A leucine side chain flanked by two glycines marks the center of this site, offering grease in the middle of a loop where bare backbone is easy to reach. The target is the ascorbate-specific IIB component of a PTS system from Entomoplasmatales, and the binder is an antibody Fv. Every structure and every binding outcome described here was computed by a model; none was measured.

Target sequence: MKFVAVCGQGLGSSLIIEMSIRDILISMGRDDIEVEHTNLNSFNNGDPSIDAVICGIDLADSIDFENKIVLNNLLDKEEIEEKLSEFFKENAM

Starting Fv, heavy then light chain: VH: EVQLVESGGGLVQPGGSLRLSCAASGYNILYEWTHWVRQAPGKGLEWVARVFPKTGTTSYNQKFKGRFTLSVDNSKNTAYLQMNSLRAEDTAVYYCARGDIDWWGQGTLVTVSS VL: DIQMTQSPSSLSASVGDRVTITCRSSQSITYSNGLALLHWYQQKPGKAPKLLIYTTSYLHSGVPSRFSGSGSGTDFTLTISSLQPEDFATYFCSQLYSDPGTFGQGTKVEIK

Predicted starting complex, target first:
Amino acid sequence: MKFVAVCGQGLGSSLIIEMSIRDILISMGRDDIEVEHTNLNSFNNGDPSIDAVICGIDLADSIDFENKIVLNNLLDKEEIEEKLSEFFKENAM
Amino acid sequence: EVQLVESGGGLVQPGGSLRLSCAASGYNILYEWTHWVRQAPGKGLEWVARVFPKTGTTSYNQKFKGRFTLSVDNSKNTAYLQMNSLRAEDTAVYYCARGDIDWWGQGTLVTVSS
Amino acid sequence: DIQMTQSPSSLSASVGDRVTITCRSSQSITYSNGLALLHWYQQKPGKAPKLLIYTTSYLHSGVPSRFSGSGSGTDFTLTISSLQPEDFATYFCSQLYSDPGTFGQGTKVEIK
């Protein structure tokens, strides 16, 4: 299972976001979920290996993908955990 | 294939104005930050400003006291730096860069001299 | 503003030498997950800077493994394990944690 963080901030900021999400998933007992990052220019919405997209509200309306986890702040650990928990509950995960 | 090309530099008198262009190709500037960074001759690097074209969000180095203004033309995949009330100390090579300043253009020289 | 201070300002070295450059921020540039938005750039005369290392220790694509970065808190280091002829250049650190982004004053690495 693979989640992809999509942002426009660049290599360093995207890595920080990816690692924050990965750490939270591990703390939630979901180390089975692979986390990657990309920007919207490189995002392939037709990639069948992607199970969910994590993005900011600034890009959400520009991302054509069914399973989107939309955040106000991609670096807010409490928001990330809350939104991931809601997603898992809604999708029986 | 990803390319940033600055243009619009040149010689200008103190108090004058100049508009720099940052033409991007190989990606859509709408979805990434564009920064401006300058380097005076023989000096270090100085961050000027950034813009996120999709939202129009901007941030400026307050050192320039609102003399510099960013704008974008998404149809041309181009960002602009409008520089007003230019001073001799604004003489520098001006670079644009994408993302977290991950990739740089080659720069355009601005010379402010009487 | 966050000041970035590099040391040394210049150094002379021979091909094959181990080179160490330090960068110190005037305050923490570390996010809550322990990562710091600290980048290293190489600049050759008449050229734009080129990204070497992002987020303290991550090599940018195509950068030789002889380049490495480390550090935490306010103290960061760029190391070149075995200096090559193409490595004679000026090196800058940067932070983009807080606006305005800021750069170190640079470290010029010269041929001995």

Residues are numbered sequentially along each chain. The leucine is Leu11, between Gly10 and Gly12. In the starting model, the heavy chain covered the glycine-rich loop and reached Asn41, Asp58 and Asp61, while the light chain covered Leu15, Ile16 and Met19. That design was the first baseline. Each mutant below was compared with the baseline of its moment, which changed only when a mutant surpassed it.

### Mutant 1: heavy Trp33Ser, light Tyr31Asn

Heavy Trp33 packed on target Gln9 and paired backbone to backbone with Gly8. Light Tyr31 lay against Ile16 and Leu75. With both substitutions, the mutant was far less likely to bind, by the model, and the baseline stood. No reliable placement was obtained, so new contacts cannot be described. A likely factor is the loss of two aromatic surfaces to small polar side chains.

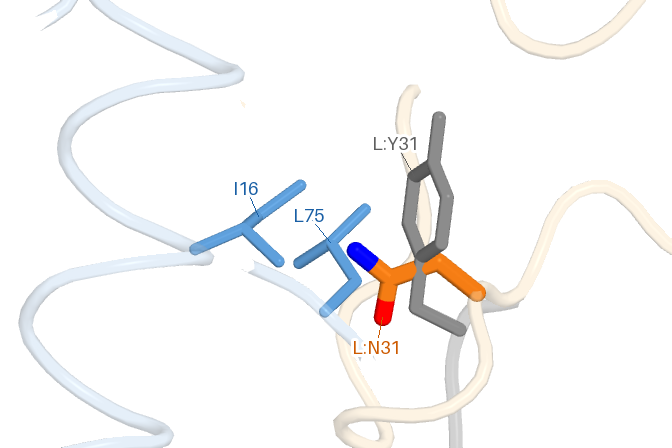
Light Tyr31Asn (old side chain gray, new one orange) laid onto the baseline pose, near target Ile16 and Leu75 (blue). In every panel, a dashed line is a polar contact in that particular model; the text follows the consensus of the predictions, so the two can differ.

### Mutant 2: heavy Asp100Ala, light Ser32Ala

Heavy Asp100 hydrogen-bonded to the backbone of Gly12 and Ser13 and to the Ser13 side chain, and packed on Gly10. Light Ser32 only grazed Lys77. This pair was predicted to impair binding severely, so the baseline was kept. The model again gave no trustworthy pose. Alanine cannot replace the hydrogen bonds of aspartate, which probably mattered.

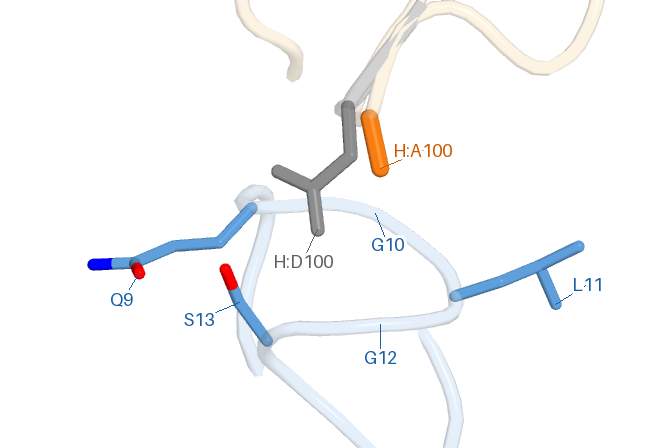
Heavy Asp100Ala laid onto the baseline pose, with target Gln9, Gly10, Leu11, Gly12 and Ser13.

### Mutant 3: heavy Asp100Gly, light Leu37Phe

The same aspartate was replaced by glycine, while light Leu37, which packed on Gly12 and Ile16, became the bulkier phenylalanine. Predicted binding was greatly reduced, leaving the baseline in place. With the binding mode unresolved, the contacts could not separate the two effects, though glycine, too, lacks a side chain that can hydrogen-bond.

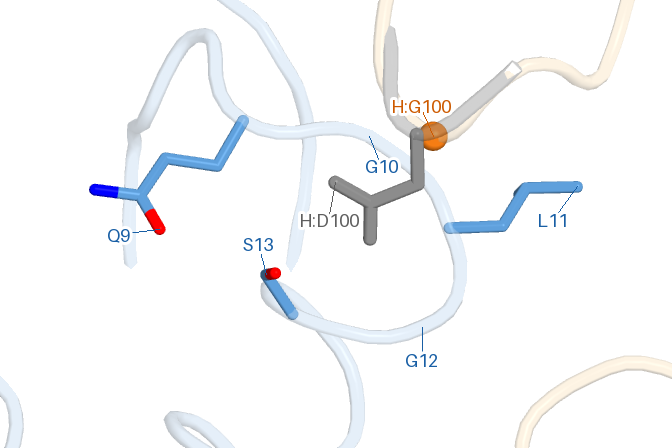
Heavy Asp100Gly laid onto the baseline pose, with target Gln9, Gly10, Leu11, Gly12 and Ser13.

### Mutant 4: heavy Tyr31Leu, heavy Lys54Phe

Heavy Tyr31 packed on Leu40. Heavy Lys54 formed a salt bridge with Asp61, hydrogen-bonded to the backbone of Asp58, and packed on Asp58 and Leu59. The double mutant was inferior by the score and was not carried forward. Leu31 touched Leu40 and Asn41, and Phe54 packed on Leu59 and Ser62, but the backbone pairing of Trp33 with Gly8 disappeared. Phenylalanine has no charge to offer Asp61, a plausible part of the cost.

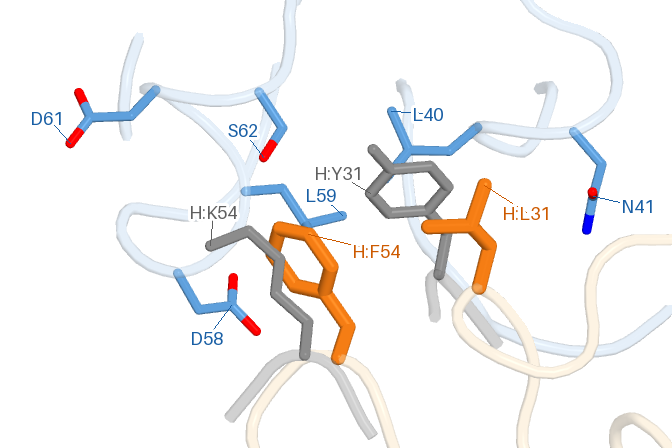
Heavy Lys54Phe and Tyr31Leu near target Leu40, Asn41, Asp58, Leu59, Asp61 and Ser62.

### Mutant 5: heavy Tyr31Phe, heavy Gly99Leu

Here Tyr31 lost only its hydroxyl, while Gly99, which lightly touched Gln9 and Gly10, gained a large side chain. The substitutions were expected to reduce affinity sharply, and the baseline remained. No dependable pose emerged. Added bulk at position 99 may have crowded the loop, but the contacts cannot confirm it.

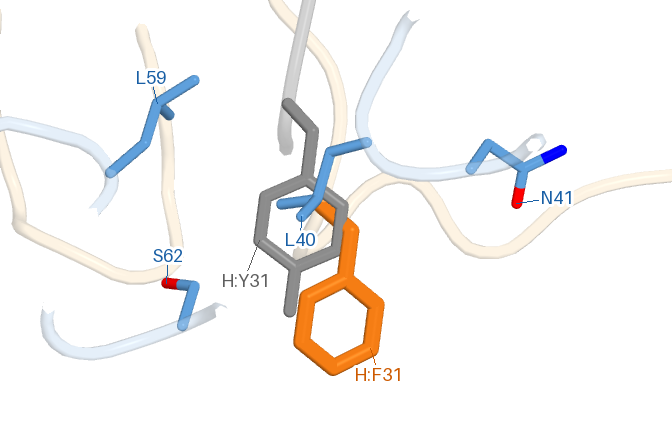
Heavy Tyr31Phe near target Leu40, Asn41, Leu59 and Ser62.

### Mutant 6: heavy Trp33Thr, heavy Asp100Ile

Trp33, on Gln9 and Gly8, and Asp100, bonded to Gly12 and Ser13, were replaced together. By the score, the mutant was far inferior, so neither substitution was kept. Its placement was too uncertain to read. Threonine lacks the aromatic surface of tryptophan and isoleucine the hydrogen-bonding group of aspartate; either loss could have contributed.

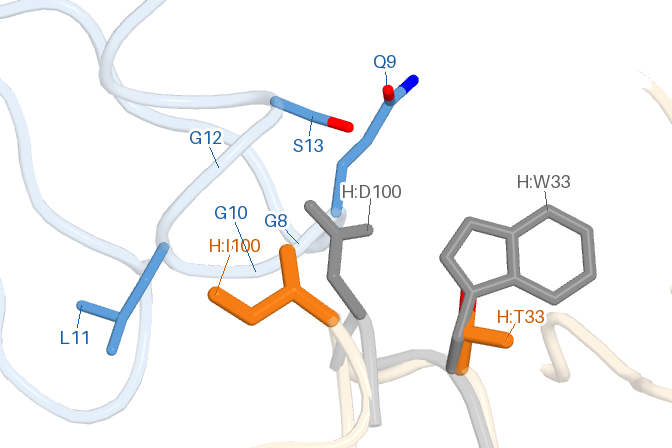
Heavy Asp100Ile and Trp33Thr laid onto the baseline pose, with target Gly8, Gln9, Gly10, Leu11, Gly12 and Ser13.

### Mutant 7: light Tyr31Ser, light His39Tyr

Light Tyr31 packed on Ile16 and Leu75, and light His39 made slight contact with Gly12. Together, the changes made the mutant less likely to bind, by the model, and the baseline held. Ser31 kept Ile16 but lost Leu75, while Tyr39 now packed on Gly12. Elsewhere, heavy Trp33 lost its pairing with Gly8, and light Thr55 its contact with Ile16. The smaller nonpolar contact area of serine is one likely reason.

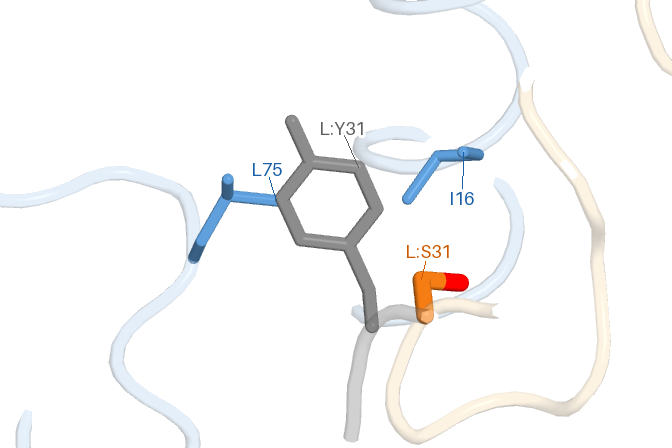
Light Tyr31Ser near target Ile16 and Leu75.

### Mutant 8: heavy Asp100Ile, light Asn33Ile

Asp100 was again exchanged for isoleucine, this time with light Asn33, whose side chain hydrogen-bonded to the backbone of Ile16. Predicted binding was reduced by a wide margin; the baseline was unchanged. The pose could not be trusted. Both substitutions swapped a polar side chain for one unable to hydrogen-bond, which probably left target backbone groups unsatisfied.

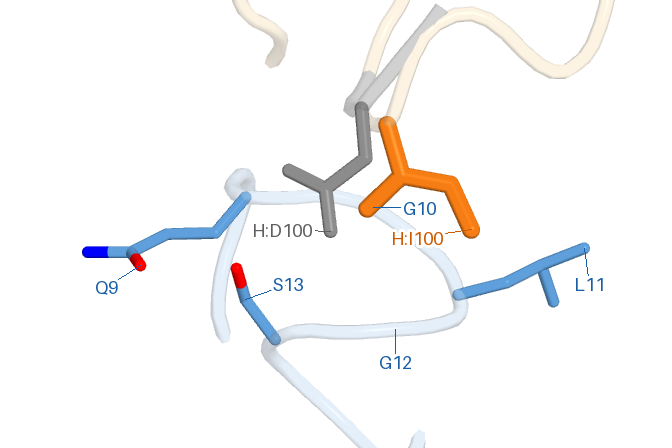
Heavy Asp100Ile laid onto the baseline pose, with target Gln9, Gly10, Leu11, Gly12 and Ser13.

### Mutant 9: heavy Tyr27Asp, heavy Lys54Arg

Heavy Tyr27 lightly touched Asn41, and Lys54 bridged to Asp61. Arginine preserved the positive charge, yet the pair was predicted to impair binding greatly and was dropped. Without a settled pose, the contacts do not explain the result. Loss of charge at position 54 cannot be the reason here.

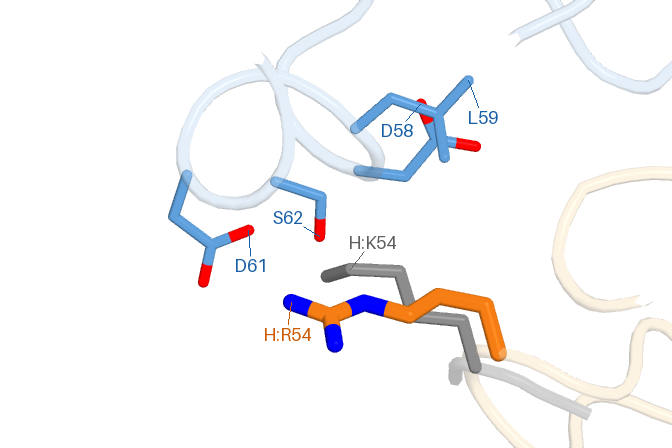
Heavy Lys54Arg laid onto the baseline pose, with target Asp58, Leu59, Asp61 and Ser62.

### Mutant 10: heavy Asn28Phe, heavy Tyr31Arg

The backbone of heavy Asn28 hydrogen-bonded to Asn41, and Tyr31 packed on Leu40. This combination was expected to reduce affinity, so the baseline persisted. Phe28 retained the backbone bond, and Arg31 packed on Leu40 and Ser62; Lys54 lost its packing on Leu59. These modest shifts do not clearly account for the outcome.

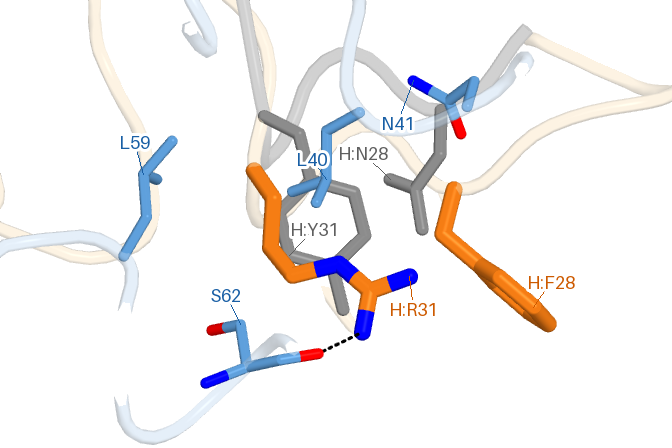
Heavy Tyr31Arg and Asn28Phe near target Leu40, Asn41, Leu59 and Ser62.

### Mutant 11: heavy Asp102Lys, light Tyr54Ser

Heavy Asp102 packed on Leu11 and hydrogen-bonded to its backbone. Light Tyr54 packed on Leu11 and Leu15. The mutant was much inferior by the score and was set aside. Neither new side chain held a stable contact with the target. Trp33 lost its pairing with Gly8, and Asp100 its bonds to Ser13, though Lys54 gained packing on Ser62. Reversed charge and a lost aromatic ring are both plausible causes.

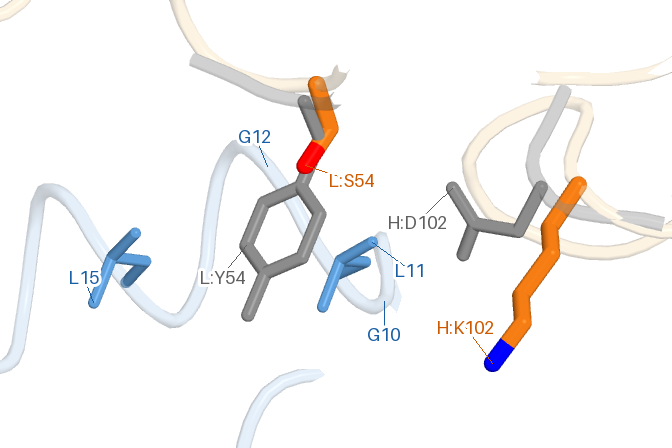
Light Tyr54Ser and heavy Asp102Lys near target Gly10, Leu11, Gly12 and Leu15.

### Mutant 12: heavy Asp102Glu, light Thr55Pro

The same Asp102 was now lengthened with its acid group retained, and light Thr55, which packed on Leu15 and Ile16, became proline. Predicted binding was improved, and this mutant became the new baseline. Glu102 hydrogen-bonded to the backbone of both Leu11 and Gly12 and packed on Gly10 and Leu11; Pro55 added Gly12 to its earlier contacts. The longer acidic side chain may have helped, but the two substitutions were not tested apart.

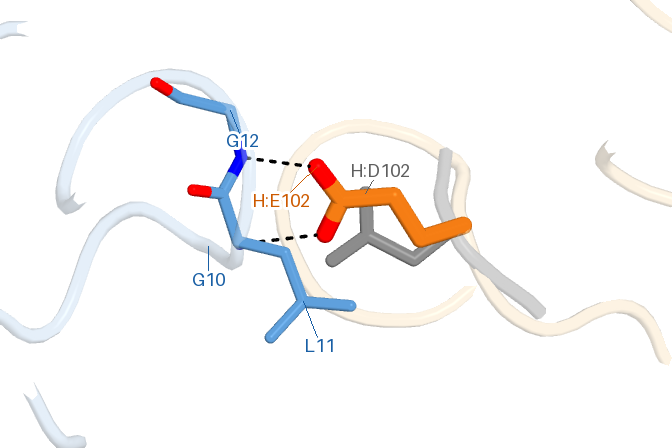
Heavy Asp102Glu near target Gly10, Leu11 and Gly12.

### Mutant 13: heavy Phe52Leu, heavy Lys54His

In the new baseline, heavy Phe52 packed on Gly8 and Leu59, while Lys54 bridged to Asp61, bonded to the Asp58 backbone and packed on Leu59. The pair made binding far less likely, by the model, and was not adopted. Leu52 had only slight contact with Gly8 and Asp58. His54 kept the Asp58 bond but not the salt bridge, and Trp33 lost a hydrogen bond to Gln9. Reduced aromatic surface and weaker positive charge probably both counted.

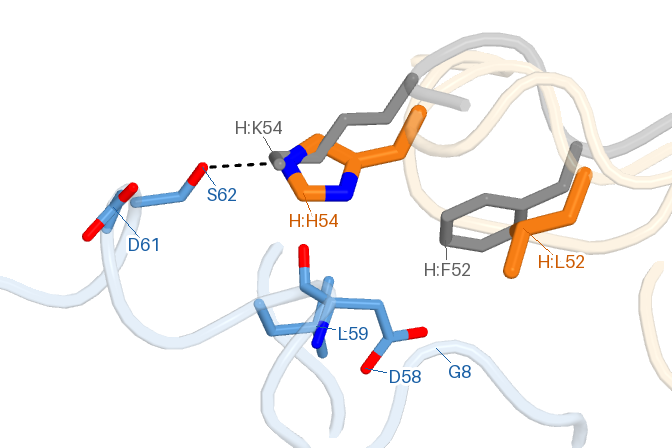
Heavy Lys54His and Phe52Leu near target Gly8, Asp58, Leu59, Asp61 and Ser62.

### Mutant 14: heavy Lys54Phe, light Pro55Asn

Lys54 was again replaced by phenylalanine, and light Pro55, resting on Gly12, Leu15 and Ile16, by asparagine. The mutant was expected to reduce affinity strongly, and the baseline was retained. Phe54 packed on Leu59 and Ser62 without the salt bridge. Asn55 hydrogen-bonded to the Gly12 backbone but lost Leu15. The missing charge opposite Asp61 is a likely contributor.

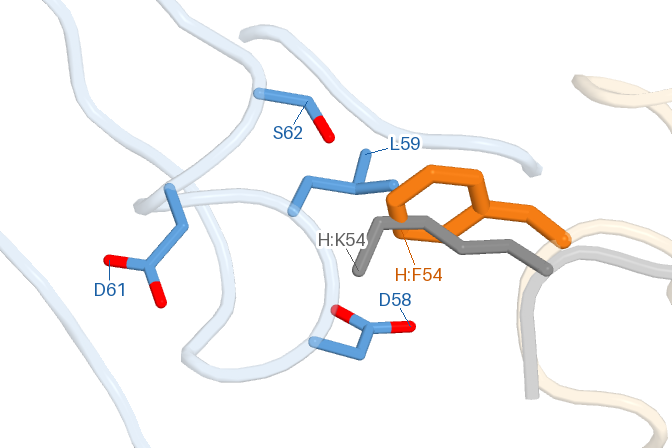
Heavy Lys54Phe near target Asp58, Leu59, Asp61 and Ser62.

### Mutant 15: heavy Arg98Gln, light Ser32Trp

Heavy Arg98 hardly met Asn39, and light Ser32 only skimmed Lys77. Together, the substitutions were predicted to improve binding, and both entered the baseline. Gln98 made no lasting contact. Trp32 packed on Ser20, Ile24 and Lys77 and hydrogen-bonded to the Leu75 backbone, while light Asn33 gained a bond to Ser20. The large aromatic surface of tryptophan is the likelier source of the gain, though the pair was not separated.

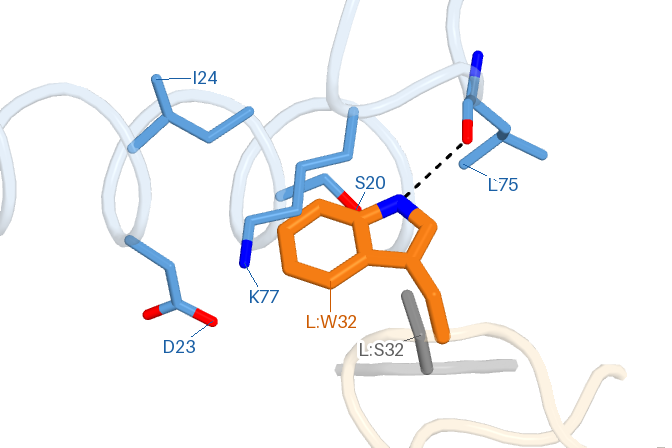
Light Ser32Trp near target Ser20, Asp23, Ile24, Leu75 and Lys77.

### Mutant 16: heavy Gly99Ala, heavy Glu102Asn

Gly99 had slight contact with Gln9 and Gly10; Glu102 packed on Leu11 and bonded to the backbone of Leu11 and Gly12. The double mutant was inferior by the score, so the baseline stayed. Ala99 packed on Gln9, but Asn102 kept only its packing on Leu11. Heavy Glu32 also lost its contacts with Asn39 and Asn41, despite small gains by Lys54 on Asp58 and light Leu37 on Ser13. Loss of the acidic group at 102 offers a plausible explanation.

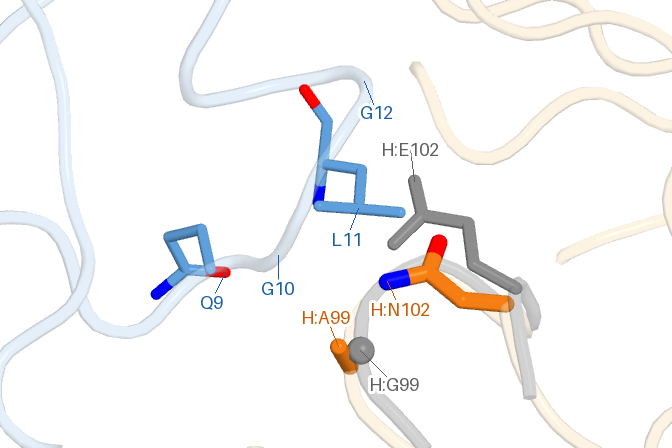
Heavy Glu102Asn and Gly99Ala near target Gln9, Gly10, Leu11 and Gly12.

### Mutant 17: heavy Trp33Ser, light Leu37Gln

Trp33 packed on and hydrogen-bonded to Gln9, and light Leu37 packed on Gly12 and Ile16. Predicted binding was markedly reduced, and the substitutions were rejected. Ser33 scarcely reached Gly8 and Gln9. Gln37 bonded to Ser13 and kept Ile16 but lost Gly12. Lys54 gave up its Asp58 bond and Asp61 salt bridge for a bond to Ser62, and light Tyr54 gained Gly12 as Pro55 lost it. The small serine probably could not replace the tryptophan surface.

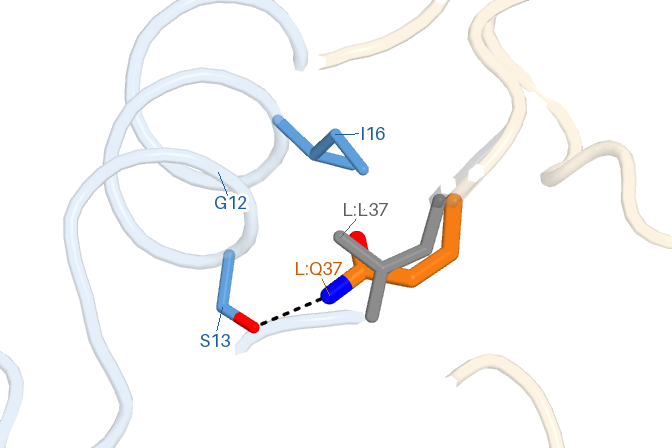
Light Leu37Gln near target Gly12, Ser13 and Ile16.

### The final design and what the site wants

The best design overall was mutant 15, carrying heavy Asp102Glu and Arg98Gln with light Thr55Pro and Ser32Trp. It was predicted to bind better than the start.

Final Fv, heavy then light chain: VH: EVQLVESGGGLVQPGGSLRLSCAASGYNILYEWTHWVRQAPGKGLEWVARVFPKTGTTSYNQKFKGRFTLSVDNSKNTAYLQMNSLRAEDTAVYYCAQGDIEWWGQGTLVTVSS VL: DIQMTQSPSSLSASVGDRVTITCRSSQSITYWNGLALLHWYQQKPGKAPKLLIYPTSYLHSGVPSRFSGSGSGTDFTLTISSLQPEDFATYFCSQLYSDPGTFGQGTKVEIK

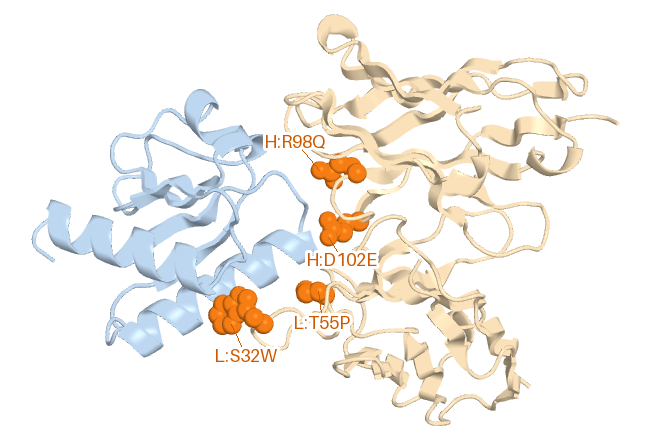
The whole final complex, target pale blue and binder pale orange, with the side chains that differ from the start as orange spheres.

For the glycine-rich loop, the predictions favor acidic side chains at heavy 100 and 102. Alanine, glycine and isoleucine all accompanied large losses at 100; at 102, glutamate appeared in an improved pair, whereas lysine and asparagine appeared in weaker ones. They also favor tryptophan at heavy 33, beside Gln9, over serine or threonine.

Near Asp58 and Asp61, lysine at heavy 54 was preferred to phenylalanine, histidine and even arginine, so positive charge alone may not suffice. Tyrosine at heavy 31 and phenylalanine at heavy 52 were also best left alone, though their replacements were always tested with others.

On the light chain, the helix around Ile16 appears to suit tyrosine at 31, leucine at 37 and proline at 55, while tryptophan at 32 can extend the contact to Ile24 and Lys77. The predictions advise against shrinking these nonpolar surfaces, removing the acids that face the loop, or adding bulk at heavy Gly99. Because every mutant combined two substitutions, each lesson remains a computed tendency, not an isolated effect.